# Designing a minibinder against a DUF1579 protein

A tryptophan on a β-strand, in a site rich in aromatic side chains, is the landmark of this target, the DUF1579 domain-containing protein from Mesonia sp. K7. All structures and outcomes here come from computation, and no affinity has been measured.

Target sequence: MFSQSPCDTIEDYRRFDFWLGEWEVFSDGNKIAESSITLTKGNCGIIENYNPFNNAGGSSISYFDAADKKWKQEWVANGHVSHYVEPNHYTEGEMQLVAKHIDQKGNEFWLRMIYYYDKKQDSVRQLMERSTDNGVTWQKVFDGLYKRKTAN

Starting 68-residue minibinder: DEREKLRRKNLEEFLDAVRAAKASGSLSAADRERIFETASRTGVRPEEVDIFMGDLDELEKLVEKLLR

Here is the predicted structure of the unmutated complex.
């Protein structure tokens, strides 16, 4: 019998559980990918394997960092890493993560991901936005709807 | 089939947006917006698009490979 860890019992660690599962991903009503999202060993984090139809996709690990009380995600694809961190406030039923990047010319831009859980549909919207003015204004750059795979 | 035709159309629109930005030579805000908009319909993630935004030749090669 395994003892429980803080990851099993403390609510902060379970705030992203709505994203777990096997998903079809849609953009503008069209299926663009499949995604498999599972718990890490020990239940302290969440792994996504993103499988779009026309490219290799990528993977991420998301986790609650108790040291600063924030969720974080490392997105890894095509030899590159994006480091996402939860901002200072949160809304129930959402997960928001922001990465700050510097392009090849030294210009800073931010990518923001907001995951919205819809309880009635049991679906997740992943909205991604880009800012070149340090988060003052945002342009939508990705809007994916995760729908549970059917059991067929 | 219809799904495959739509995926190819979306990839072609993405490729067209990249080629138009290359031809313009300036990579305007409007060019970037069109590239992200068309890419999002293909399943290519913004992180990948952003990394290659500074090298449109590489981005073009990525999309051409997807069309093969």
């Amino acid at each position: 019998m395994f003892s429980q860890s803080p990851c099993d019992t403390i609510e902060d660690y379970r705030r992203f559980d709505f994203w777990l599962g096997e998903w079809e991903v849609f953009s503008d009503g069209n299926k663009i990918a499949e995604s498999s999202i599972t718990l890490t060993k020990g239940n302290c984090g969440i792994i996504e394997n993103y499988n779009p139809f026309n490219n290799a996709g990528g993977s991420s690990i998301s986790y609650f960092d108790a040291a600063d009380k924030k969720w974080k995600q490392e997105w890894v694809a095509n030899g590159h890493v994006s480091h996402y961190v939860e901002p200072n406030h949160y809304t129930e039923g959402e997960m928001q993560l922001v990465a700050k990047h510097i392009d090849q010319k030294g210009n800073e831009f931010w990518l923001r991901m907001i995951y919205y859980y819809d309880k009635k549909q049991d679906s997740v919207r992943q909205l991604m936005e880009r800012s070149t003015d340090n988060g003052v204004t945002w342009q939508k750059v990705f809007d994916g709807l995760y729908k549970r795979k059917t059991a067929n | 089939d219809e799904r495959e035709k739509l995926r190819r159309k979306n990839l072609e629109e993405f490729l067209d947006a990249v080629r138009a930005a290359k031809a313009s030579g300036s990579l305007s805000a409007a060019d970037r917006e069109r590239i992200f908009e068309t890419a999002s319909r293909t399943g290519v993630r913004p992180e990948e698009v952003d990394i290659f935004m500074g090298d449109l030749d590489e981005l073009e090669k990525l999309v051409e490979k997807l069309l093969r």

Each variant is compared with the parent sequence, the best design so far. Substitutions are always in the binder, and target residues are marked as such.

## L6E and F36L

L6 in helix 1 rests on target N30, and F36 in helix 2 on target R130 and V141. What do glutamate and leucine do here?

Prediction: The pair is expected to reduce affinity. E6 finds no stable partner and L36 keeps only target V141, so lost packing is a likely cause.

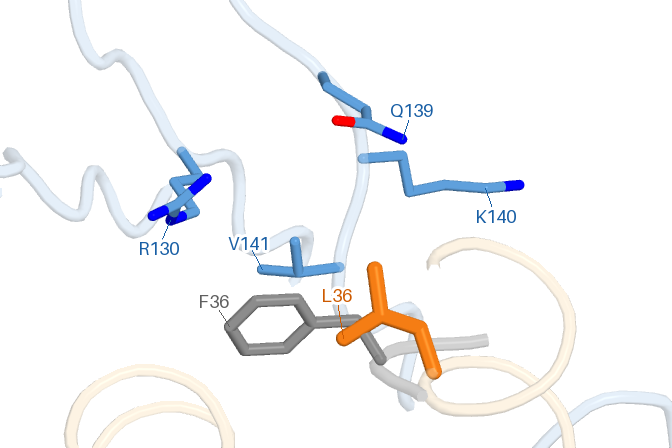
F36L beside target R130 and V141, with the old side chain gray, the new one orange and target residues blue, as in all close-ups. Throughout, dashed lines are the polar contacts of just the one model drawn; the text follows the consensus of the predictions, so the two can differ.

## E33Q and G43M

E33 in helix 2 touches target Q139, while the backbone of loop residue G43 hydrogen-bonds to target Y50. How does the variant fare?

Prediction: Binding is predicted to be severely impaired, and no reliable complex emerges. The loop may need glycine's small size or flexibility, though E33Q could contribute.

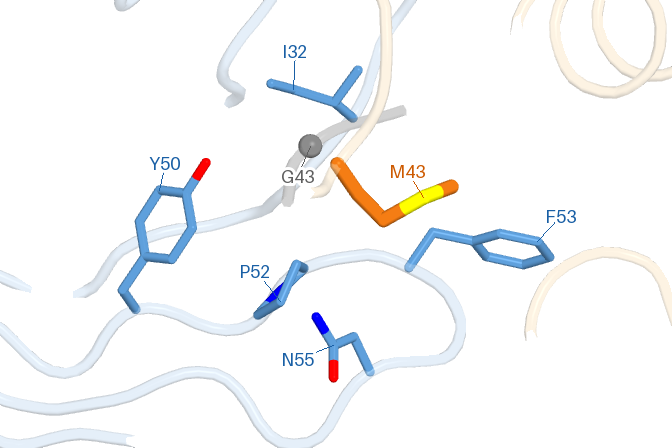
G43M with target I32, Y50 and P52.

## I51Y and G54S

I51 in helix 3 lies against target H80, and loop residue G54 grazes target Q104. What follows from adding hydroxyl-bearing side chains?

Prediction: This is expected to enhance affinity, and both substitutions are kept. Y51 spans target H80, D103 and Q104, forming a backbone hydrogen bond with the last. S54 hydrogen-bonds to target D103 and touches K105. Fuller engagement of this polar stretch probably helps.

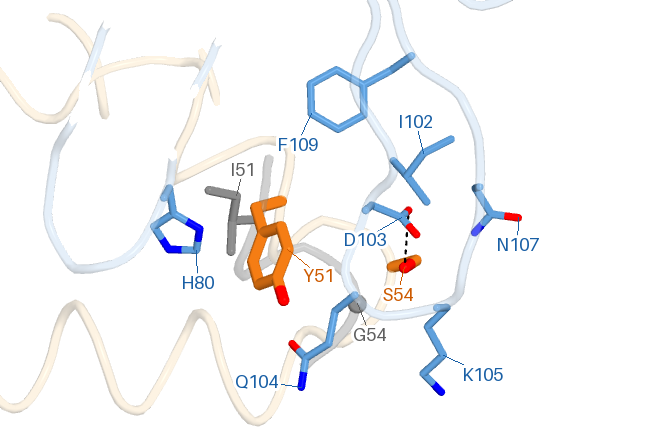
I51Y and G54S with target H80, D103, Q104 and K105.

## L11F and E48K

L11 in helix 1 contacts target N54, and E48 in helix 3 hydrogen-bonds to target N78. How does the interface take a ring and a charge reversal?

Prediction: The variant is predicted to impair binding. Both residues still touch their partners, but K48 lacks the hydrogen bond, a plausible cost.

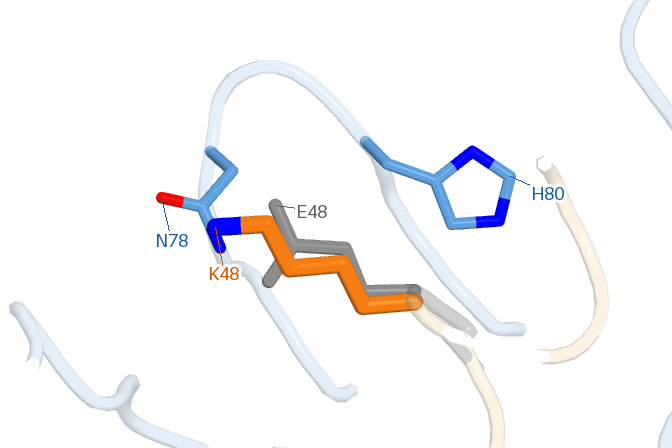
E48K with target N78 and H80.

## L6K and E48P

L6 now only brushes target N30, while E48 retains its bond to target N78. What happens with lysine and proline?

Prediction: Expected affinity falls. K6 gains a hydrogen bond to target N30, but P48 hardly reaches target N78. Both replacements of E48 lose the same bond, suggesting that it matters.

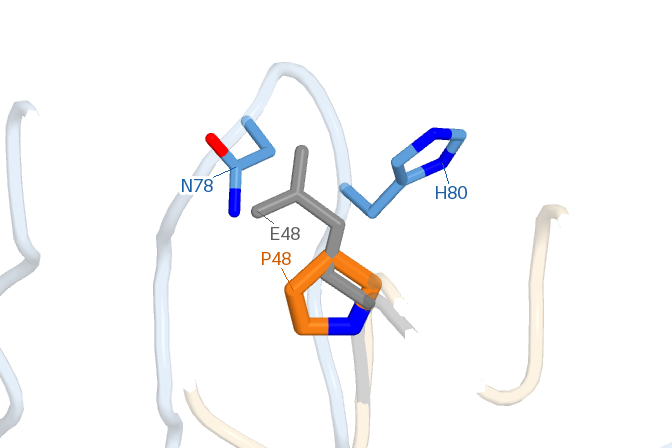
E48P with target N78 and H80.

## R45P and D55V

In the binder's loops, R45 lies across target Y50, W75 and M128, and D55 touches target K105. What is the effect of removing both charges?

Prediction: A large drop in affinity is expected. The complex cannot be modelled with confidence, so no contacts show which substitution is responsible.

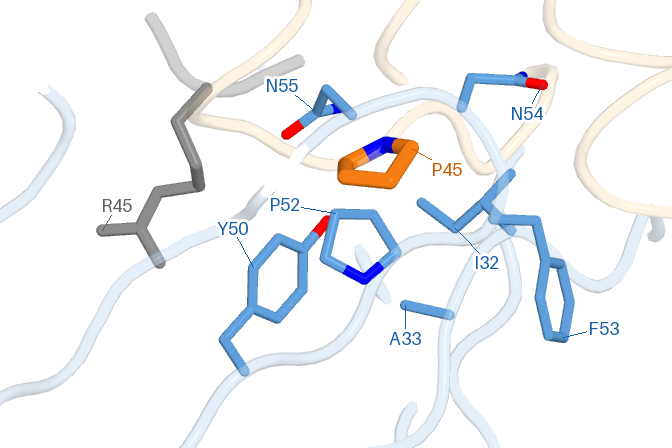
R45P laid onto the parent's pose, near target Y50, P52 and N55.

## R7M and L62Y

R7 in helix 1 hydrogen-bonds to target N54 and the backbone of target F53. L62 in helix 4 has no lasting target contact. Where do methionine and tyrosine lead?

Prediction: They are predicted to improve binding and join the parent sequence. M7 only skims target K31, F53 and N54, and Y62 skims target N55 and N78. Binder R3 gains contact with target F53, but these modest additions do not explain the result.

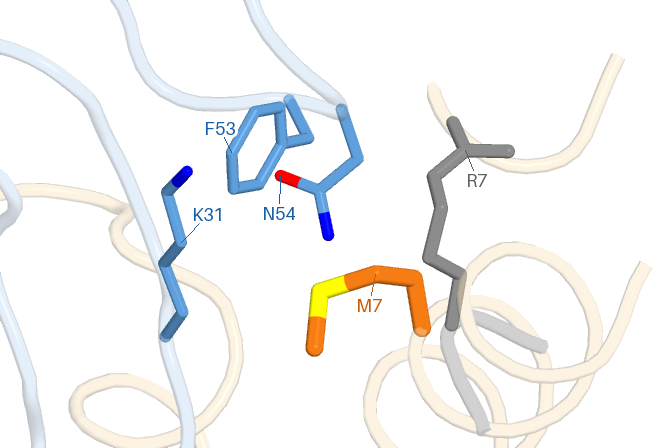
R7M with target K31, F53 and N54.

## G43S and S54M

G43 bonds through its backbone to target Y50, and S54 sits against target K105. What comes of enlarging both loop residues?

Prediction: Predicted binding weakens sharply. S43 meets target P52 and N54 but loses the bond to target Y50, while M54 touches target D103 and K105. Even a small side chain at 43 may displace the loop.

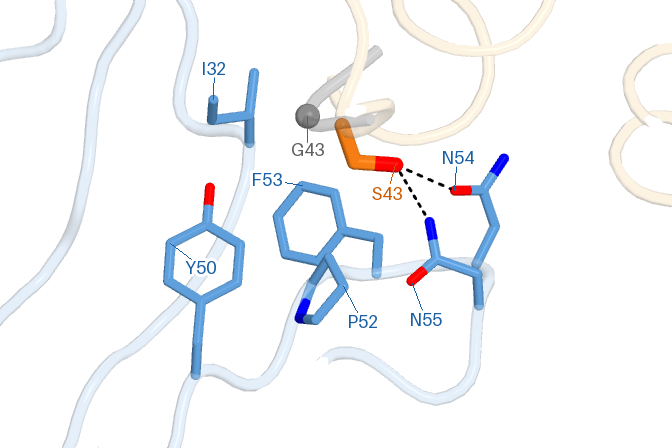
G43S with target Y50, P52 and N54.

## E47F and Y51I

In helix 3, E47 lies on target W75 and hydrogen-bonds to target Y84, while Y51 contacts target H80. How does a more hydrophobic helix perform?

Prediction: It is expected to reduce affinity greatly. I51 keeps its partner, but F47 shifts toward target H80, V81, S82, H101 and L111, and binder E48 loses target N78. Extra packing apparently cannot replace the polar bonds, though the variant also undoes I51Y.

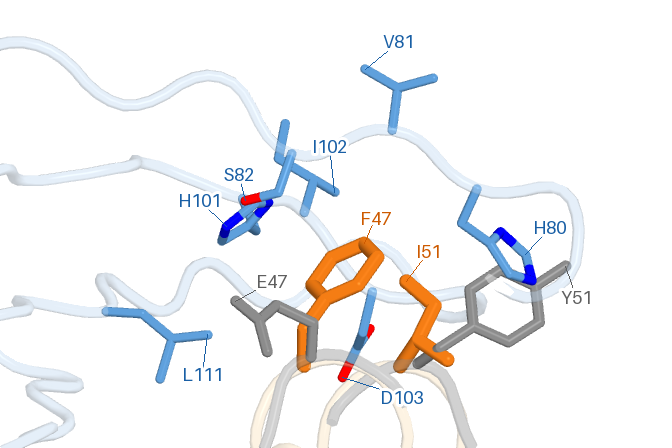
E47F and Y51I with target H80, S82, H101 and L111.

## R3K and L6I

In helix 1, R3 touches target F53 near the like-charged target K31, and L6 meets target N30. Do these conservative swaps matter?

Prediction: Expected affinity is about the same, so the parent sequence stays. K3 loses target F53 and I6 just grazes target N30, suggesting that these contacts contribute little.

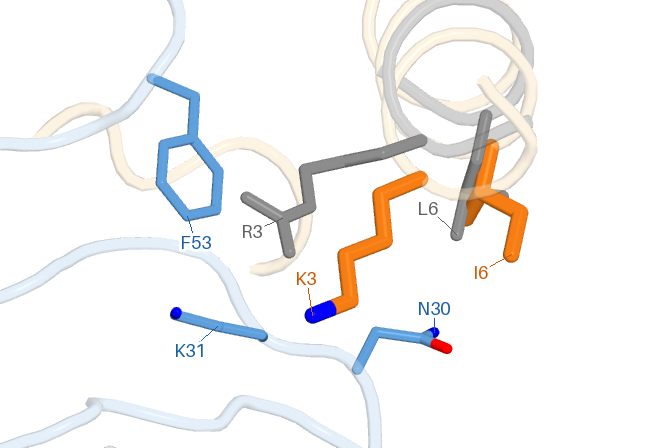
R3K and L6I with target N30, K31 and F53.

## M7Y and D50N

M7 lightly touches target K31, F53 and N54. D50 in helix 3 rests on target F109 and forms a salt bridge with target R130. What do tyrosine and asparagine bring?

Prediction: Little change in binding is predicted. Y7 adds hydrogen bonds to target K31 and N54, and N50 trades the salt bridge for a hydrogen bond. Either the bridge is dispensable or the effects cancel.

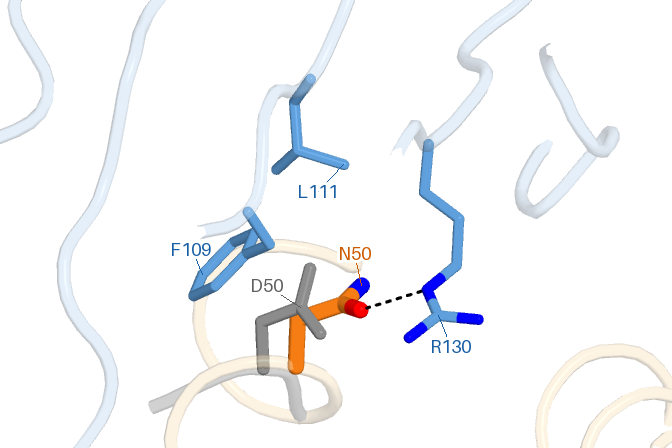
D50N with target F109, L111 and R130.

## F52L and L66F

F52 in helix 3 brushes target N78, and L66 in helix 4 lies on target N55. What if they exchange side chains?

Prediction: The exchange leaves expected affinity similar. L52 grazes target Q104, and F66 covers target N54 and N55. These polar surroundings seem indifferent between the two hydrophobic shapes.

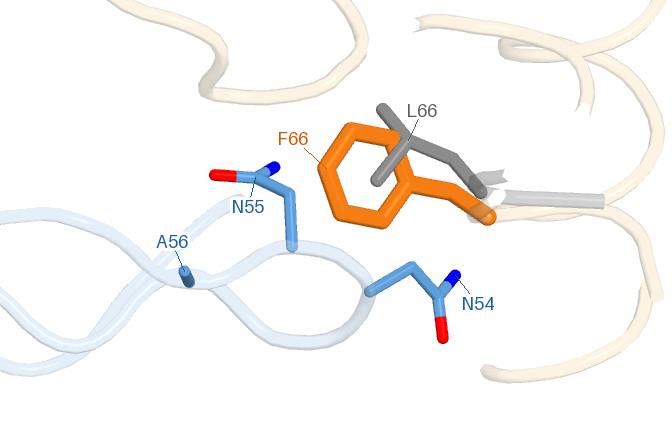
L66F with target N54, N55 and A56.

## R32A and G43S

R32 in helix 2 sits near the like-charged target R130, and G43 bonds to target Y50. What results from alanine and serine?

Prediction: The combination is predicted to impair binding severely. A32 has no stable contact. S43 bonds to target I32, F53 and N55 but again loses target Y50. Large losses with different accompanying substitutions point to glycine's importance.

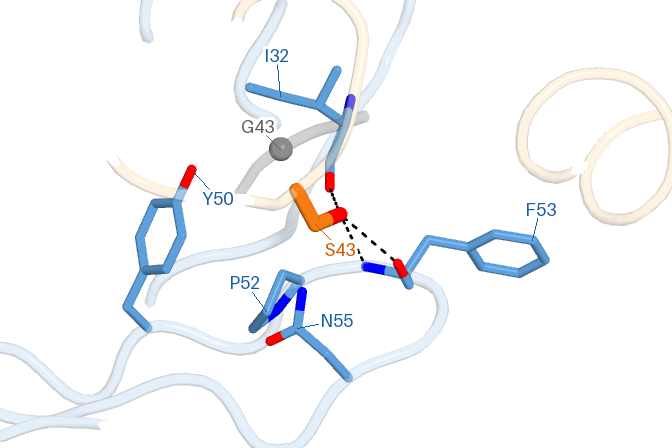
G43S with target I32, Y50, F53 and N55.

## L11N and R41H

L11 touches target N54, and R41 in helix 2 forms a salt bridge with target D28. How do asparagine and histidine compare?

Prediction: Binding is predicted to hold steady. N11 and H41 hydrogen-bond to the same respective partners, which may make up for the contacts they replace.

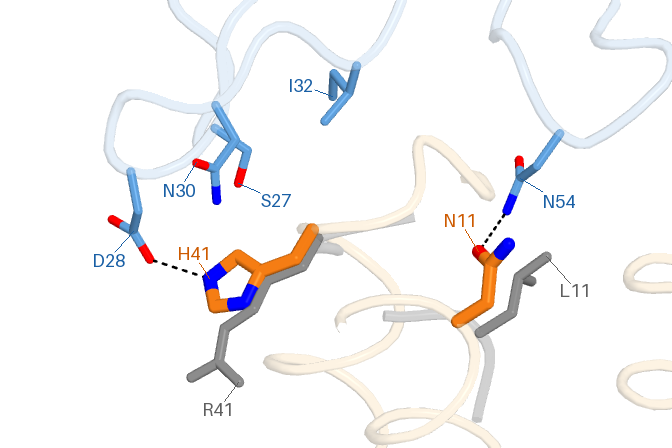
R41H and L11N with target D28 and N54.

## R32Q and D50S

Both residues neighbor target R130, R32 as a like charge and D50 through a salt bridge. What does neutralizing both do?

Prediction: Enhanced affinity is expected, and both substitutions carry forward. Q32 hydrogen-bonds to target R130, while S50 keeps only target F109. Turning repulsion into a hydrogen bond may outweigh the lost bridge, although neither substitution is tested alone.

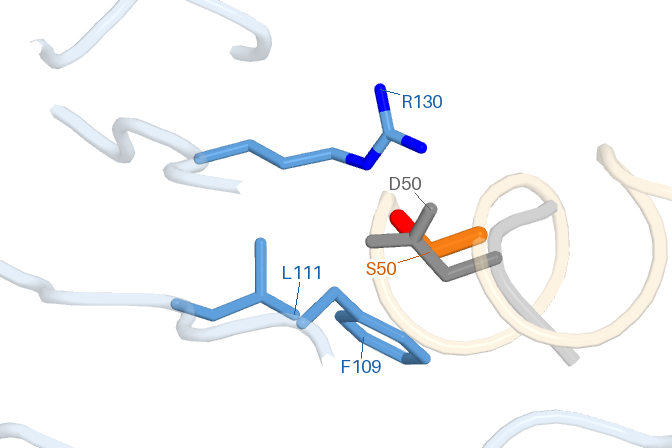
D50S with target F109, L111 and R130.

## P46I and Y62L

P46 starts helix 3 against target M128, V141 and F142, and Y62 skims target N55 and N78. How do branched side chains fare?

Prediction: They are expected to reduce affinity. I46 adds target L111, but L62 has no lasting contact, and binder G43 loses its bond to target Y50. Proline may hold the preceding loop in shape, though reversing L62Y could also matter.

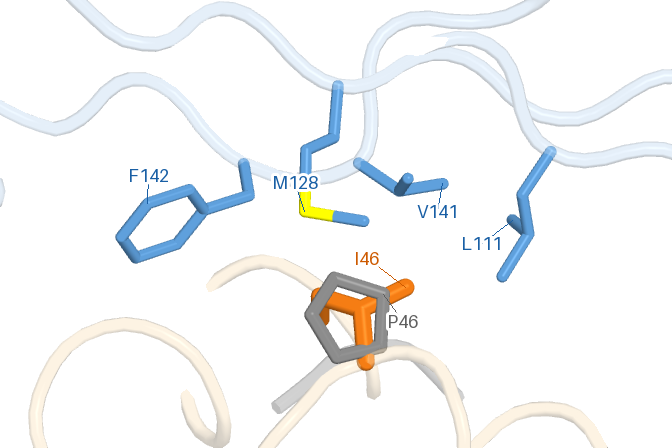
P46I with target L111, M128, V141 and F142.

## R45P and F52Y

R45 covers target Y50, W75 and M128, and F52 now rests on target H80 and Q104. What is the outcome with proline and tyrosine?

Prediction: No clear shift in affinity is expected. P45 contacts target G57 and W75, and Y52 adds a hydrogen bond to target N78. Proline can thus fit here, casting suspicion on D55V in the earlier pairing, although the parent sequence has since changed.

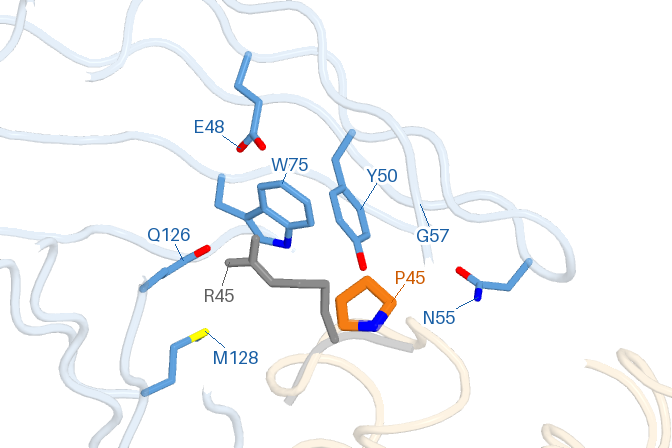
R45P with target Y50, G57, W75 and M128.

## R3M and R41A

R3 lies by target K31 and F53, and R41 pairs with target D28. What happens without these arginines?

Prediction: Predicted binding stays much the same. M3 has no stable contact, and A41 only brushes target S27 and I32. The salt bridge appears optional, unless relieving repulsion at position 3 offsets its loss.

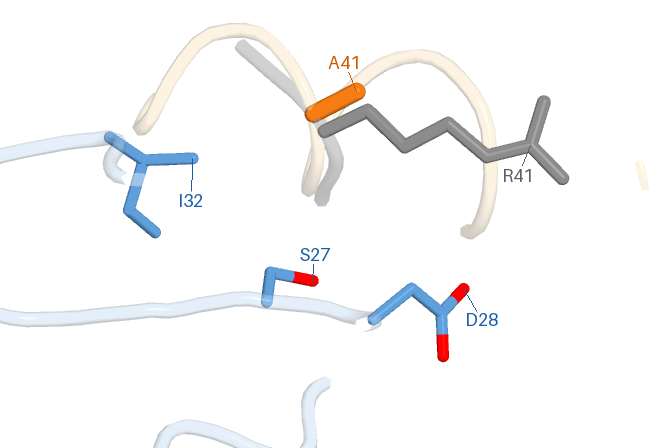
R41A with target S27, D28 and I32.

## L6I and L66I

L6 grazes target N30, and L66 touches target N55. Does moving the side-chain branch make a difference?

Prediction: Affinity is expected to be essentially unchanged. I6 keeps its light contact and I66 also reaches target N54, while binder M7 loses that residue. Both positions seem to accept either isomer.

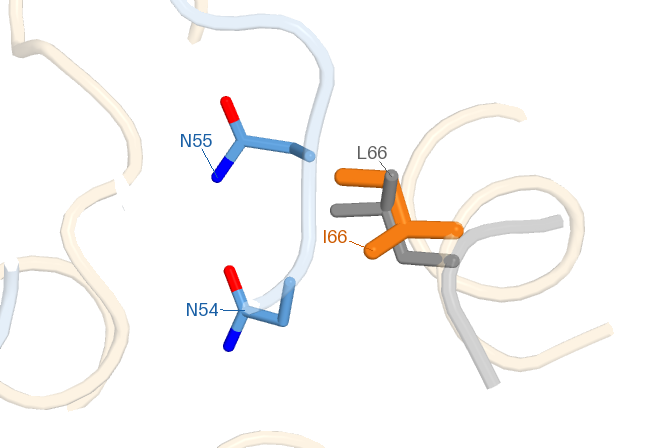
L6I and L66I with target N54 and N55.

## What this target wants from a binder

The best design carries R7M, R32Q, D50S, I51Y, G54S and L62Y. It has a confidently modelled interface and is predicted to bind far better than the start.

Final sequence: DEREKLMRKNLEEFLDAVRAAKASGSLSAADQERIFETASRTGVRPEEVSYFMSDLDELEKYVEKLLR

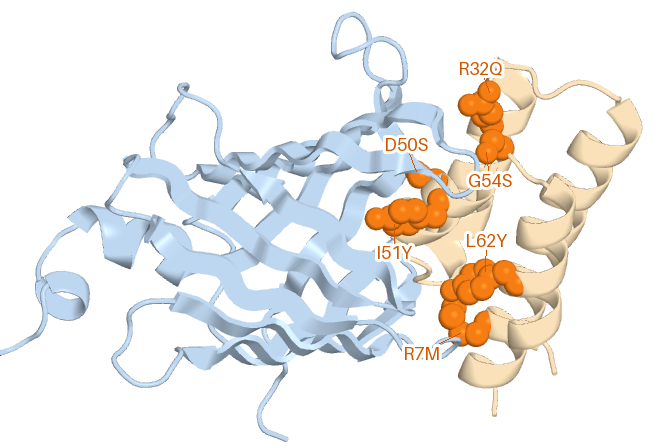
The final complex, with the target pale blue, the binder pale orange and side chains that differ from the start as orange spheres.

Because substitutions come in pairs, each preference is an inference. The predictions favor an interface built on binder helix 3 and the loop before it. They support glycine at 43, bonding to target Y50, and proline at 46 against target M128, V141 and F142. Glutamates at 47 and 48 supply hydrogen bonds to target Y84 and N78.

Tyrosine at 51 with serine at 54 suits target H80 and the D103–K105 stretch. Around target R130, the predictions favor neutral polar residues at 32 and 50 and phenylalanine at 36. Methionine at 7 with tyrosine at 62 is also favored, for unclear reasons. Binder positions 3, 11, 41, 52 and 66 appear more tolerant.

The predictions argue against side chains at 43 and against giving up the hydrogen bonds of 47 and 48, and they urge caution with valine at 55. New contacts elsewhere do not seem to compensate for disturbing this core.